# Exploring a minibinder's interface with a DUF1456 protein

A phenylalanine sits on one of the target's helices, flanked by two more aromatic rings, a glutamate and a lysine. This mix of oily and charged side chains is part of the binding site on a DUF1456 domain-containing protein from Pasteurellaceae. All structures and binding changes here come from computation, with no measurement to confirm them.

Target sequence: MNLLSMTKNQIFNLLYNLSGYSFNEKAFVELLKKRGFEASTGKIRNWRRANTDNQNYRPVPDFVLEVIFEEFFKAKRANDGVLTLPFIQPVKKIEEK

Starting binder, 91 residues: MSEEARELRRKQFINLLKLMAKYALREAADGKAGPGSLSKKQAIMFAVEARVLDVPGVDEEDFKKISAKLIKKKAKASEEEIDALVDELNQ

Backbone model:
Amino acid sequence: MNLLSMTKNQIFNLLYNLSGYSFNEKAFVELLKKRGFEASTGKIRNWRRANTDNQNYRPVPDFVLEVIFEEFFKAKRANDGVLTLPFIQPVKKIEEK
Amino acid sequence: MSEEARELRRKQFINLLKLMAKYALREAADGKAGPGSLSKKQAIMFAVEARVLDVPGVDEEDFKKISAKLIKKKAKASEEEIDALVDELNQ
């Protein structure tokens, strides 16, 4: 029987992918900074690692899990109570002159 | 890819989320949580979120109320109890 333990990182990684933040890492970094939490793309990558044998494995902080849980409800509210996935747009070229 | 194909993929991801929440609840109930595991409160919150995300009209306040009720009840809140509370919001 293949019973798998469900870790914070596995859940965070699933939500990070479903939201679309996996295609716009900077947006999630800025979200966390706006909430007063120190973040970087490197830290986010470490929070997505399920393999605890990896030297860069770090358990996702509880606050970060809370933030990404909230993001799904914010997206749902923004779409008249109906969640659509993904709700974060991919990075695209931005031209400012 | 068609709108129908995108919707099917989203449903499949939501079902995976529900499955992961089921295992998280079981681990919390069995006391088998290790380093990096969800706490009992977090497992309940995750299970509630997995149940309400695709229910139209259920908002963050409803999610918090359901989660708080279940957290106060018992460490072994069942999926049936979660589903019952979510169904009440759809009435």
């Amino acid at each position: 029987m293949n019973l798998l333990s469900m870790t914070k990182n596995q859940i965070f990684n699933l939500l990070y992918n479903l939201s679309g933040y996996s295609f716009n890492e900077k947006a999630f970094v800025e979200l966390l900074k706006k909430r007063g939490f120190e973040a970087s793309t490197g830290k986010i990558r470490n929070w997505r690692r399920a393999n605890t044998d990896n030297q860069n494995y770090r358990p996702v902080p509880d606050f970060v899990l809370e933030v990404i849980f909230e993001e799904f409800f914010k997206a749902k509210r923004a779409n008249d109570g109906v969640l659509t996935l993904p709700f974060i747009q991919p990075v695209k070229k931005i031209e400012e002159k | 890819m068609s709108e129908e194909a995108r919707e099917l993929r989203r449903k499949q991801f939501i079902n995976l989320l529900k499955l992961m929440a089921k295992y998280a609840l079981r681990e919390a109930a069995d006391g088998k949580a290790g380093p990096g595991s969800l706490s009992k409160k977090q497992a309940i919150m995750f299970a509630v979120e997995a149940r309400v995300l695709d229910v139209p009209g259920v908002d963050e306040e409803d999610f918090k109320k359901i989660s708080a009720k279940l957290i106060k009840k018992k460490a072994k809140a069942s999926e049936e109890e979660i589903d019952a509370l979510v169904d009440e919001l759809n009435q």

That phenylalanine is target F73, and the binder's second and third helices both meet it. The binder's first helix lies against target M6, I11, L14, L15 and L18. Each design mutates the template, meaning the best binder so far.

## Design 1: E60F

Binder E60, in helix 3, rests on target F73, close to the like charge of target E70. What happens with phenylalanine here?

Result: Predicted affinity is higher, and E60F enters the template. The ring lies against target E70 and F73, probably relieving charge repulsion while burying more nonpolar surface.

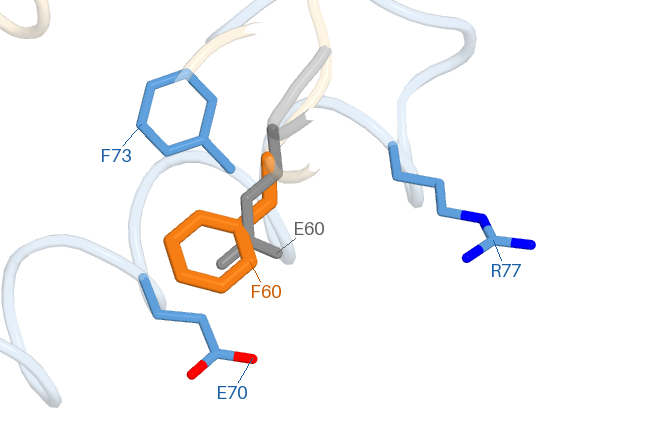
E60F beside target E70, F73 and R77, with the old side chain gray, the new one orange and target residues blue. Throughout, dashed lines are the polar contacts of just the one model drawn; only those that persist from model to model count as bonds in the text.

## Design 2: V52K and P56Q

Binder V52, in helix 2, touches target F73, and its backbone hydrogen-bonds to target K76. Loop residue P56 grazes target K76, G81 and V82. How do two longer, polar side chains fare?

Result: Predicted affinity is far lower, so the template stands. The model cannot place this binder reliably, leaving its contacts unknown. A lysine near target K76 may be repelled, or losing proline may loosen the loop.

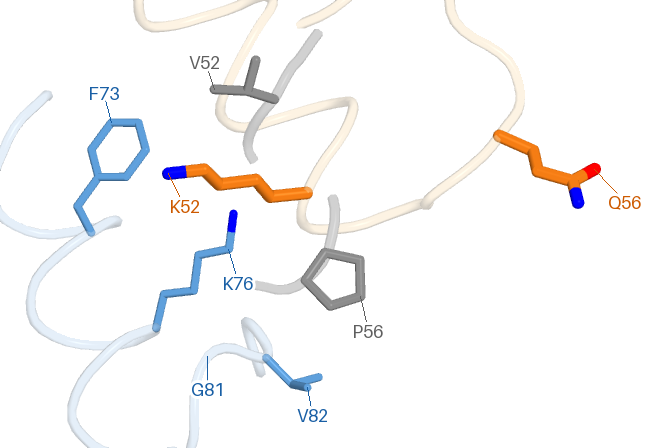
V52K and P56Q, overlaid on the template's pose, with target F73, K76, G81 and V82.

## Design 3: I14V and G57H

Binder I14, in helix 1, has no consistent target partner, while loop residue G57 shares a backbone hydrogen bond with target G81. What follows from shrinking one and enlarging the other?

Result: The pair gives lower predicted affinity and is dropped. Neither new residue keeps contact with the target, although binder P56 settles against target G81. The lost bond may depend on glycine's flexibility, but I14V could also contribute.

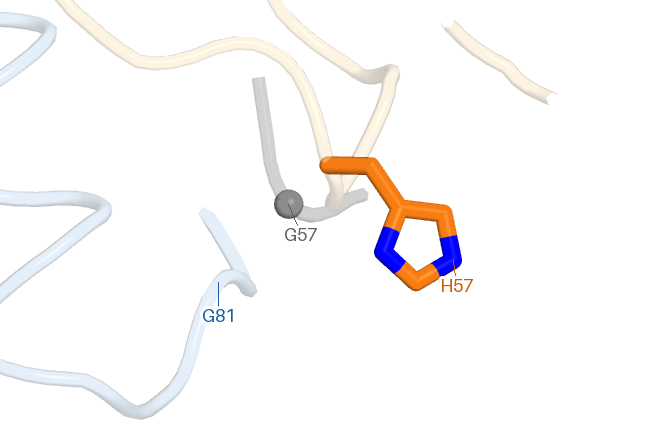
G57H with target G81.

## Design 4: P35E

Binder P35 sits in a loop and only brushes target K8. Does a negative charge near that lysine matter?

Result: Predicted affinity is about the same, and the template keeps proline. The glutamate skims target Y57 and forms no salt bridge with K8, which suggests a peripheral position.

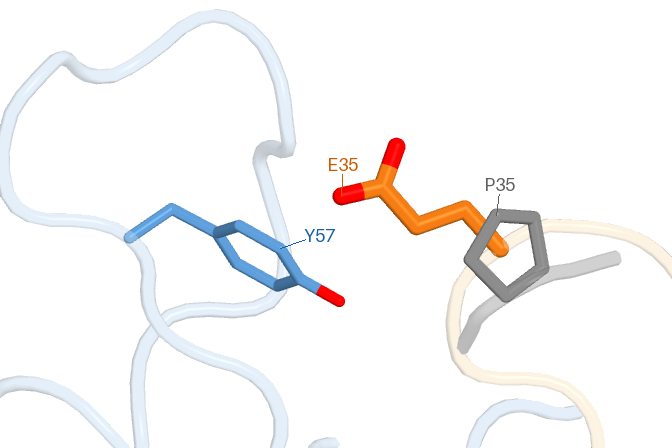
P35E with target Y57.

## Design 5: R6I

Early in helix 1, binder R6 makes glancing contact with target L85. What does a hydrophobic isoleucine do here?

Result: Predicted affinity hardly moves, so arginine stays. Isoleucine finds no lasting target contact, and there was probably little to lose.

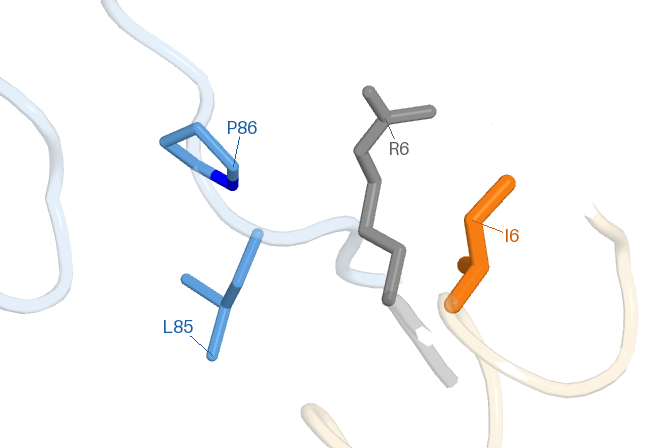
R6I with target L85 and P86.

## Design 6: E49F

Binder E49, in helix 2, lies against target F69 and F73. How does a ring compare with this acidic side chain?

Result: The design has higher predicted affinity and becomes the template. F49 keeps both partners and adds target L15 and F72. Binder M45 also meets target E66, and binder F63 meets target F69. This oily patch likely suits a ring better than a charge that must shed water to enter.

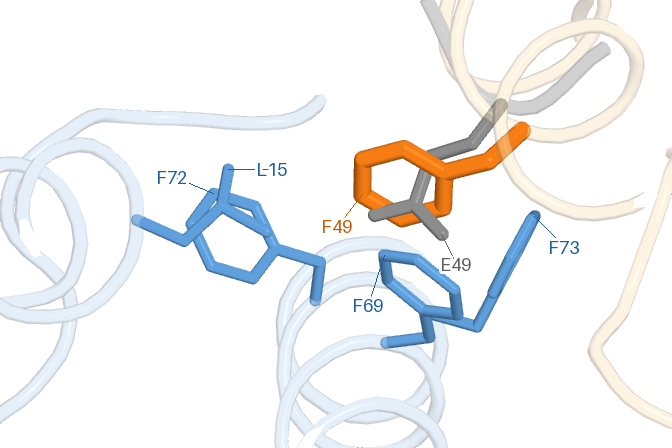
E49F with target L15, F69, F72 and F73.

## Design 7: F60N

Binder F60 now covers target E70 and F73. What changes with asparagine, which is also uncharged but smaller and polar?

Result: Predicted affinity is lower, and F60 remains. Asparagine touches the same two residues, so the benefit of phenylalanine seems to involve its broad nonpolar face as well as its lack of charge.

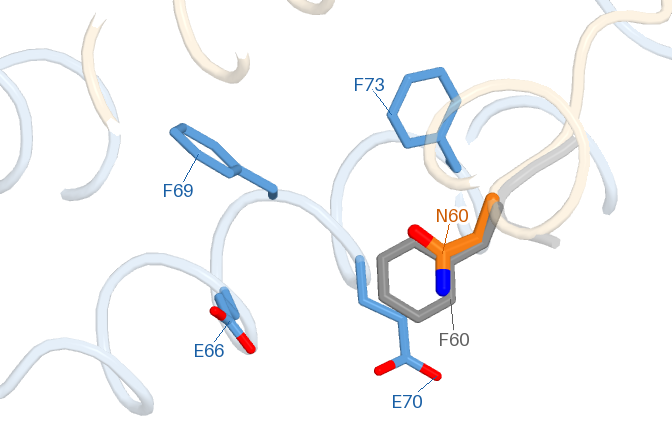
F60N with target E66, F69, E70 and F73.

## Design 8: F46H and F63W

Binder F46, in helix 2, contacts target I11 and F69, while binder F63, in helix 3, contacts target F69 and F73. How do different rings behave in their places?

Result: Together they give lower predicted affinity, and neither is kept. W63 holds the same partners, but H46 loses target F69. Elsewhere, binder F13 gains contacts while binder L17, L38 and M45 lose some. Polar histidine may suit this hydrophobic spot poorly, though tryptophan's bulk could also matter.

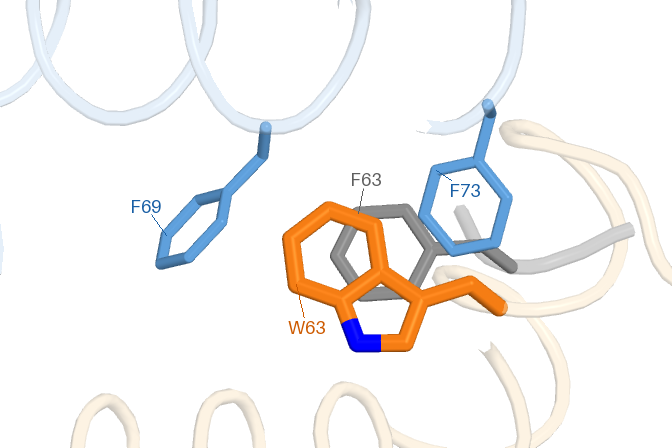
F63W with target F69 and F73.

## Design 9: L17H and F49T

Binder L17, in helix 1, leans on target L15, and binder F49 sits among target L15, F69, F72 and F73. What if both become polar?

Result: Predicted affinity is far lower, leaving the template as it is. H17 only grazes target L14 and L15, and T49 retains just target F69. Binder E27 also loses its hydrogen bond to target M6. Thinner hydrophobic packing is the likely cause, with each mutation's share unknown.

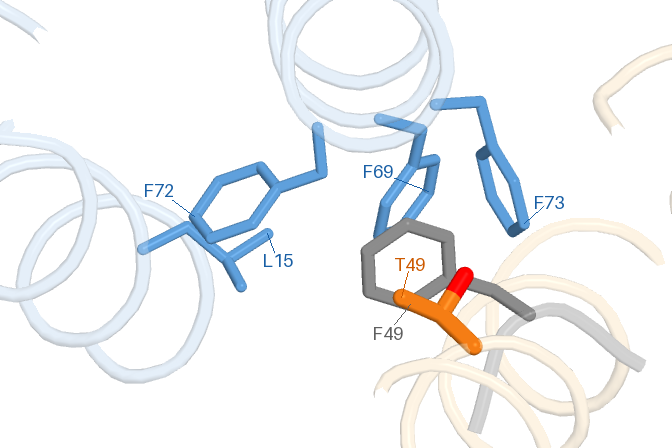
F49T with target L15, F69, F72 and F73.

## Design 10: P56W

From its loop, binder P56 lightly touches target K76 and G81. What does the much larger tryptophan do?

Result: Predicted affinity is essentially unchanged, and proline stays. W56 rests on target G81 and hydrogen-bonds to the backbone of target D80, while contacts shift around binder F13 and L17. The contacts do not explain why nothing is gained. Proline appears replaceable, which casts some suspicion on V52K in design 2.

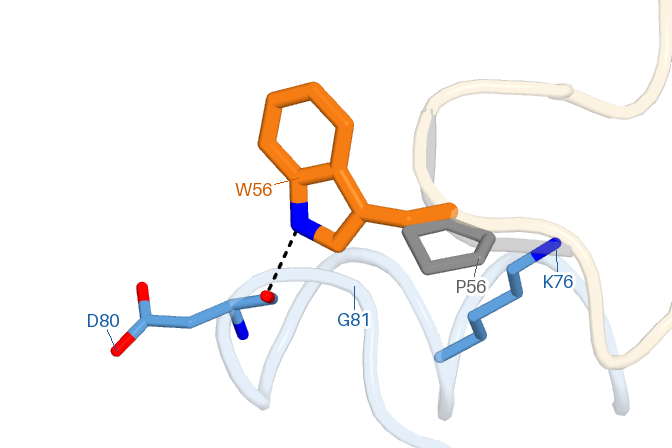
P56W with target K76, D80 and G81.

## Design 11: Q42V and F46I

In helix 2, binder Q42 hydrogen-bonds to target D62, and binder F46 spans target I11 and F69. How do two branched aliphatic residues compare?

Result: Predicted affinity comes out lower, and both are set aside. V42 touches target K8 but cannot make the hydrogen bond. I46 loses target F69, as H46 did. Either loss may outweigh the contacts that binder F13 and M45 pick up.

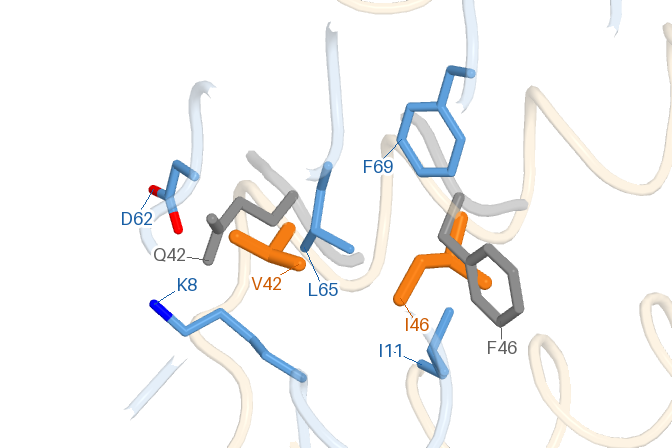
Q42V and F46I with target K8, I11, D62, L65 and F69.

## Design 12: L53Y

Binder L53, in helix 2, nestles against target F72, F73 and L83, with a backbone hydrogen bond to target K76. What is the effect of tyrosine?

Result: This single mutation gives far lower predicted affinity, so leucine stays. Y53 keeps those partners and adds a hydrogen bond to the backbone of target F72, so its own contacts do not explain the drop. Farther away, binder L17, M20 and M45 lose target L15, I11 and E66, respectively. The larger ring may push the binder out of register.

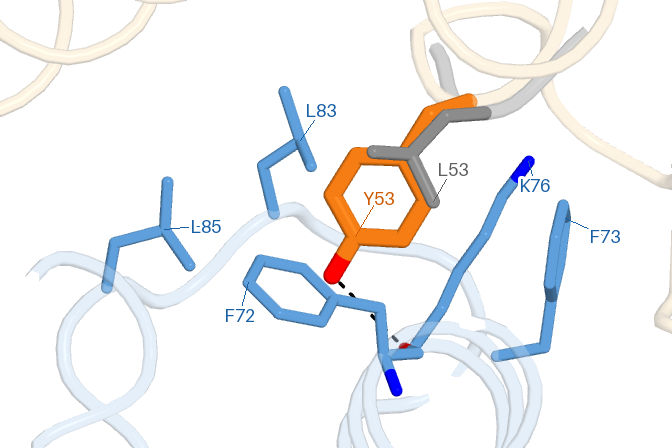
L53Y with target F72, F73, K76, L83 and L85.

## Design 13: L16V

Binder L16, in helix 1, rests on target L14. Does shortening it make a difference?

Result: Predicted affinity holds about level, and the template keeps leucine. Valine scarcely reaches target L14, suggesting that this contact contributes little.

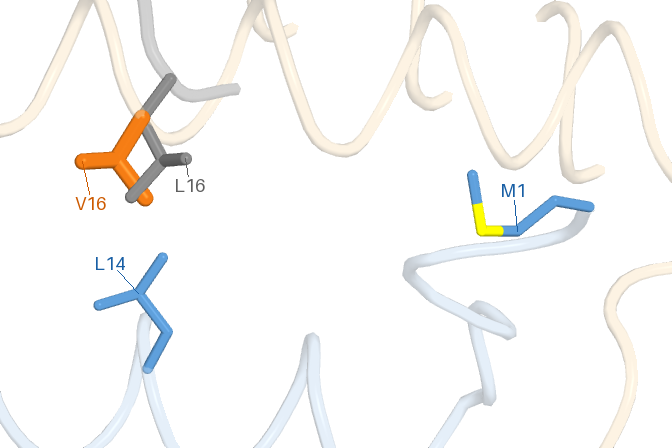
L16V with target M1 and L14.

## Design 14: L17W and Q42N

Binder L17 touches target L15, and binder Q42 hydrogen-bonds to target D62. What happens when the first grows and the second shortens?

Result: Predicted affinity is lower, and the pair is discarded. W17 reaches target L15, L18, F72 and L85, while N42 touches target D62 without the bond. Among other losses, binder V52 no longer hydrogen-bonds to target K76. Crowding by tryptophan or asparagine's shorter reach could be responsible.

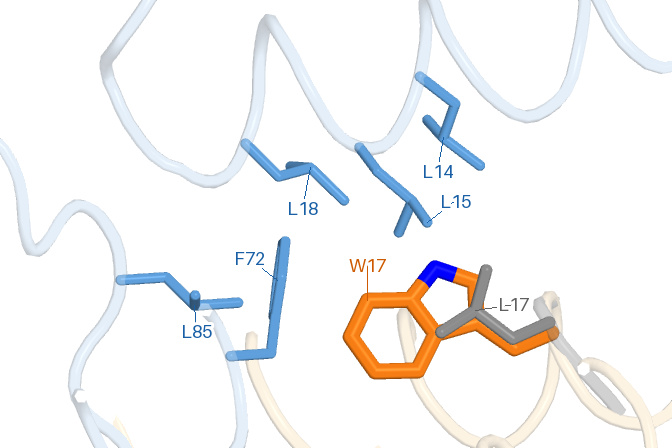
L17W with target L14, L15, L18, F72 and L85.

## Design 15: S37T

Binder S37, in a loop, brushes target M6 and K8. What does an extra methyl group change?

Result: There is no clear change in predicted affinity, so serine remains. Threonine makes only faint contact with target S5 through K8, probably burying little more surface.

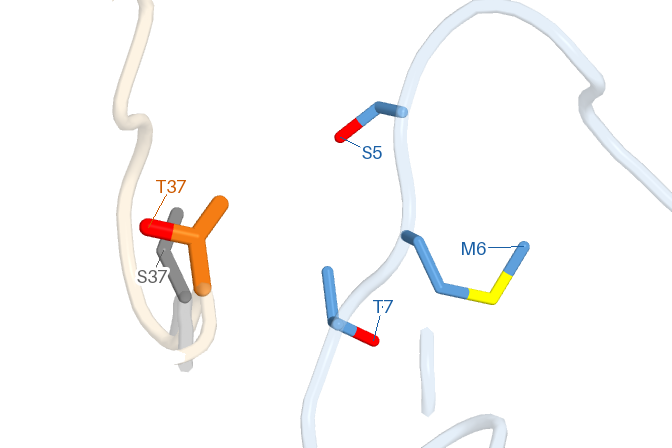
S37T with target S5, M6 and T7.

## Design 16: E27K and F49Y

Binder E27, in helix 1, touches target S5 and M6 and hydrogen-bonds to the latter's backbone. Binder F49 contacts target L15, F69, F72 and F73. How does a charge reversal combine with an added hydroxyl?

Result: Predicted affinity is higher, and both mutations join the template. K27 hydrogen-bonds to the backbone of target L4, and Y49 keeps target L15, F69 and F73. Binder F13 gains target L15, F72 and L83, while binder L17 and A24 lose contacts. The new bond or the repacking may help, but neither mutation is tested alone.

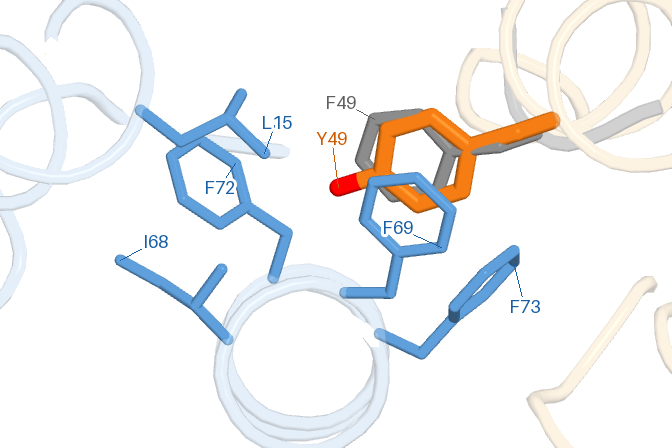
F49Y with target L15, I68, F69, F72 and F73.

## Design 17: M20V

From helix 1, binder M20 extends among target M1, L3, M6, I11 and L14. How does compact valine fare?

Result: Valine gives lower predicted affinity, so methionine stays. V20 reaches only target M6 and I11, and binder L19 and Y23 lose target L3, with Y23 moving to target L4. A long, flexible side chain likely helps gather the target's N-terminal segment.

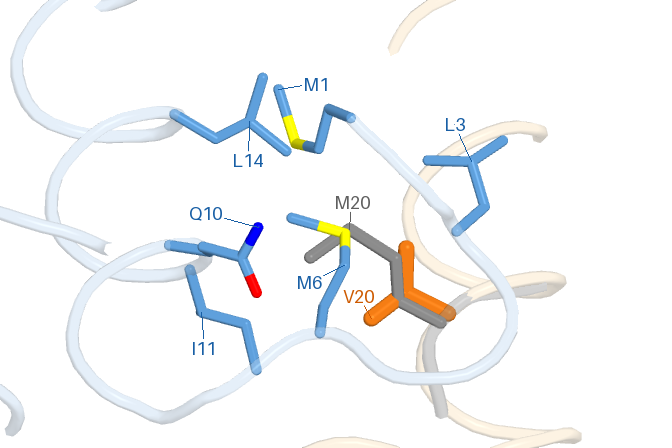
M20V with target M1, L3, M6, Q10, I11 and L14.

## Design 18: L19Y

Binder L19, also in helix 1, lies against target L3. What comes of placing tyrosine here?

Result: Predicted affinity is similar, and leucine is retained. Y19 still touches target L3, while binder Y23 gains contact with target M6 and hydrogen bonds to the backbone of target L3 and L4. These may simply replace bonds to water.

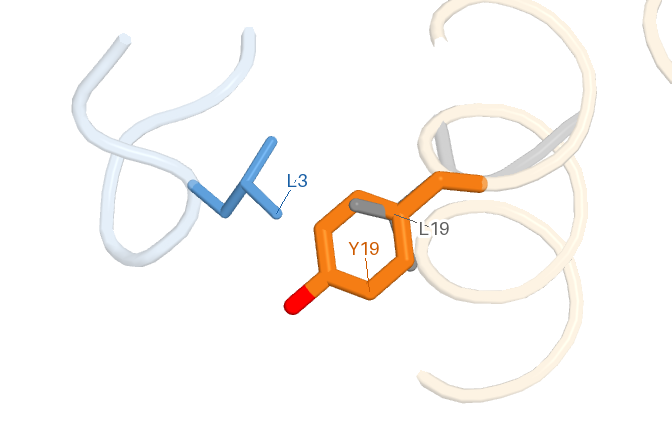
L19Y with target L3.

## Design 19: R10L

Binder R10, in helix 1, leans on target L83. Does trading its charged side chain for leucine matter?

Result: Predicted affinity stays much the same, and the mutation is not adopted. L10 keeps target L83 while binder F13 loses it. The charge appears to matter little here.

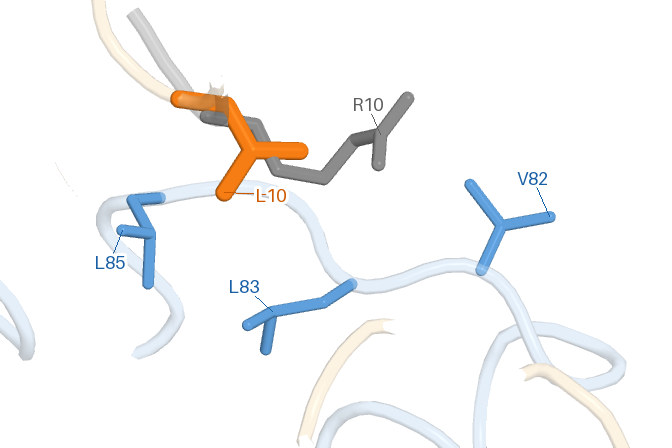
R10L with target V82, L83 and L85.

## The final binder: E27K, E49Y and E60F

Design 16 is the best overall, with far higher predicted affinity than the starting binder and a confidently modelled interface.

Final sequence: MSEEARELRRKQFINLLKLMAKYALRKAADGKAGPGSLSKKQAIMFAVYARVLDVPGVDFEDFKKISAKLIKKKAKASEEEIDALVDELNQ

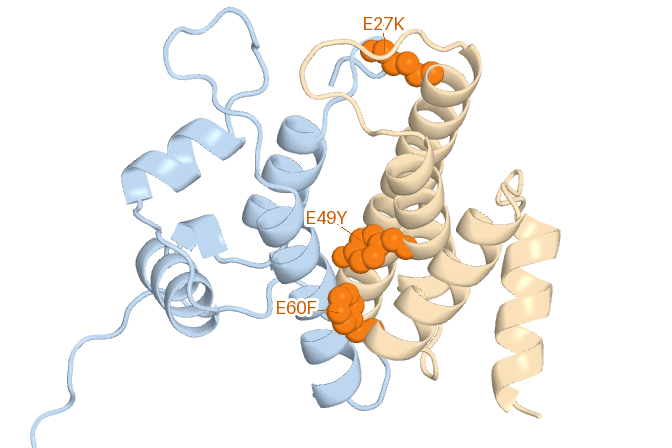
The final complex, with the target pale blue, the binder pale orange and the side chains changed by E27K, E49Y and E60F as orange spheres.

## What this target wants

The predictions favor aromatic side chains at binder positions 49 and 60, both facing target F73. Phenylalanine gives higher predicted affinity than glutamate at each, and tyrosine serves at 49 alongside K27, which bonds to the target's N-terminal backbone. Fit matters too: the models prefer leucine to tyrosine at binder position 53, and long methionine to valine at 20.

Paired mutations give less certain support for keeping binder L17, F46, V52 and F63 hydrophobic and near their present size, glycine at 57, and Q42 within hydrogen-bonding reach of target D62. In the final model, binder F13 covers a broad nonpolar patch, though it is never mutated, and the binder's backbone at 52, 53, 55 and 58 holds target K76.

The predictions argue against acidic or small polar residues facing the target's phenylalanines, and against extra bulk at binder position 53. The substitutions tried at binder positions 6, 10, 16, 19, 35, 37 and 56 leave predicted affinity about level, even when they add hydrogen bonds.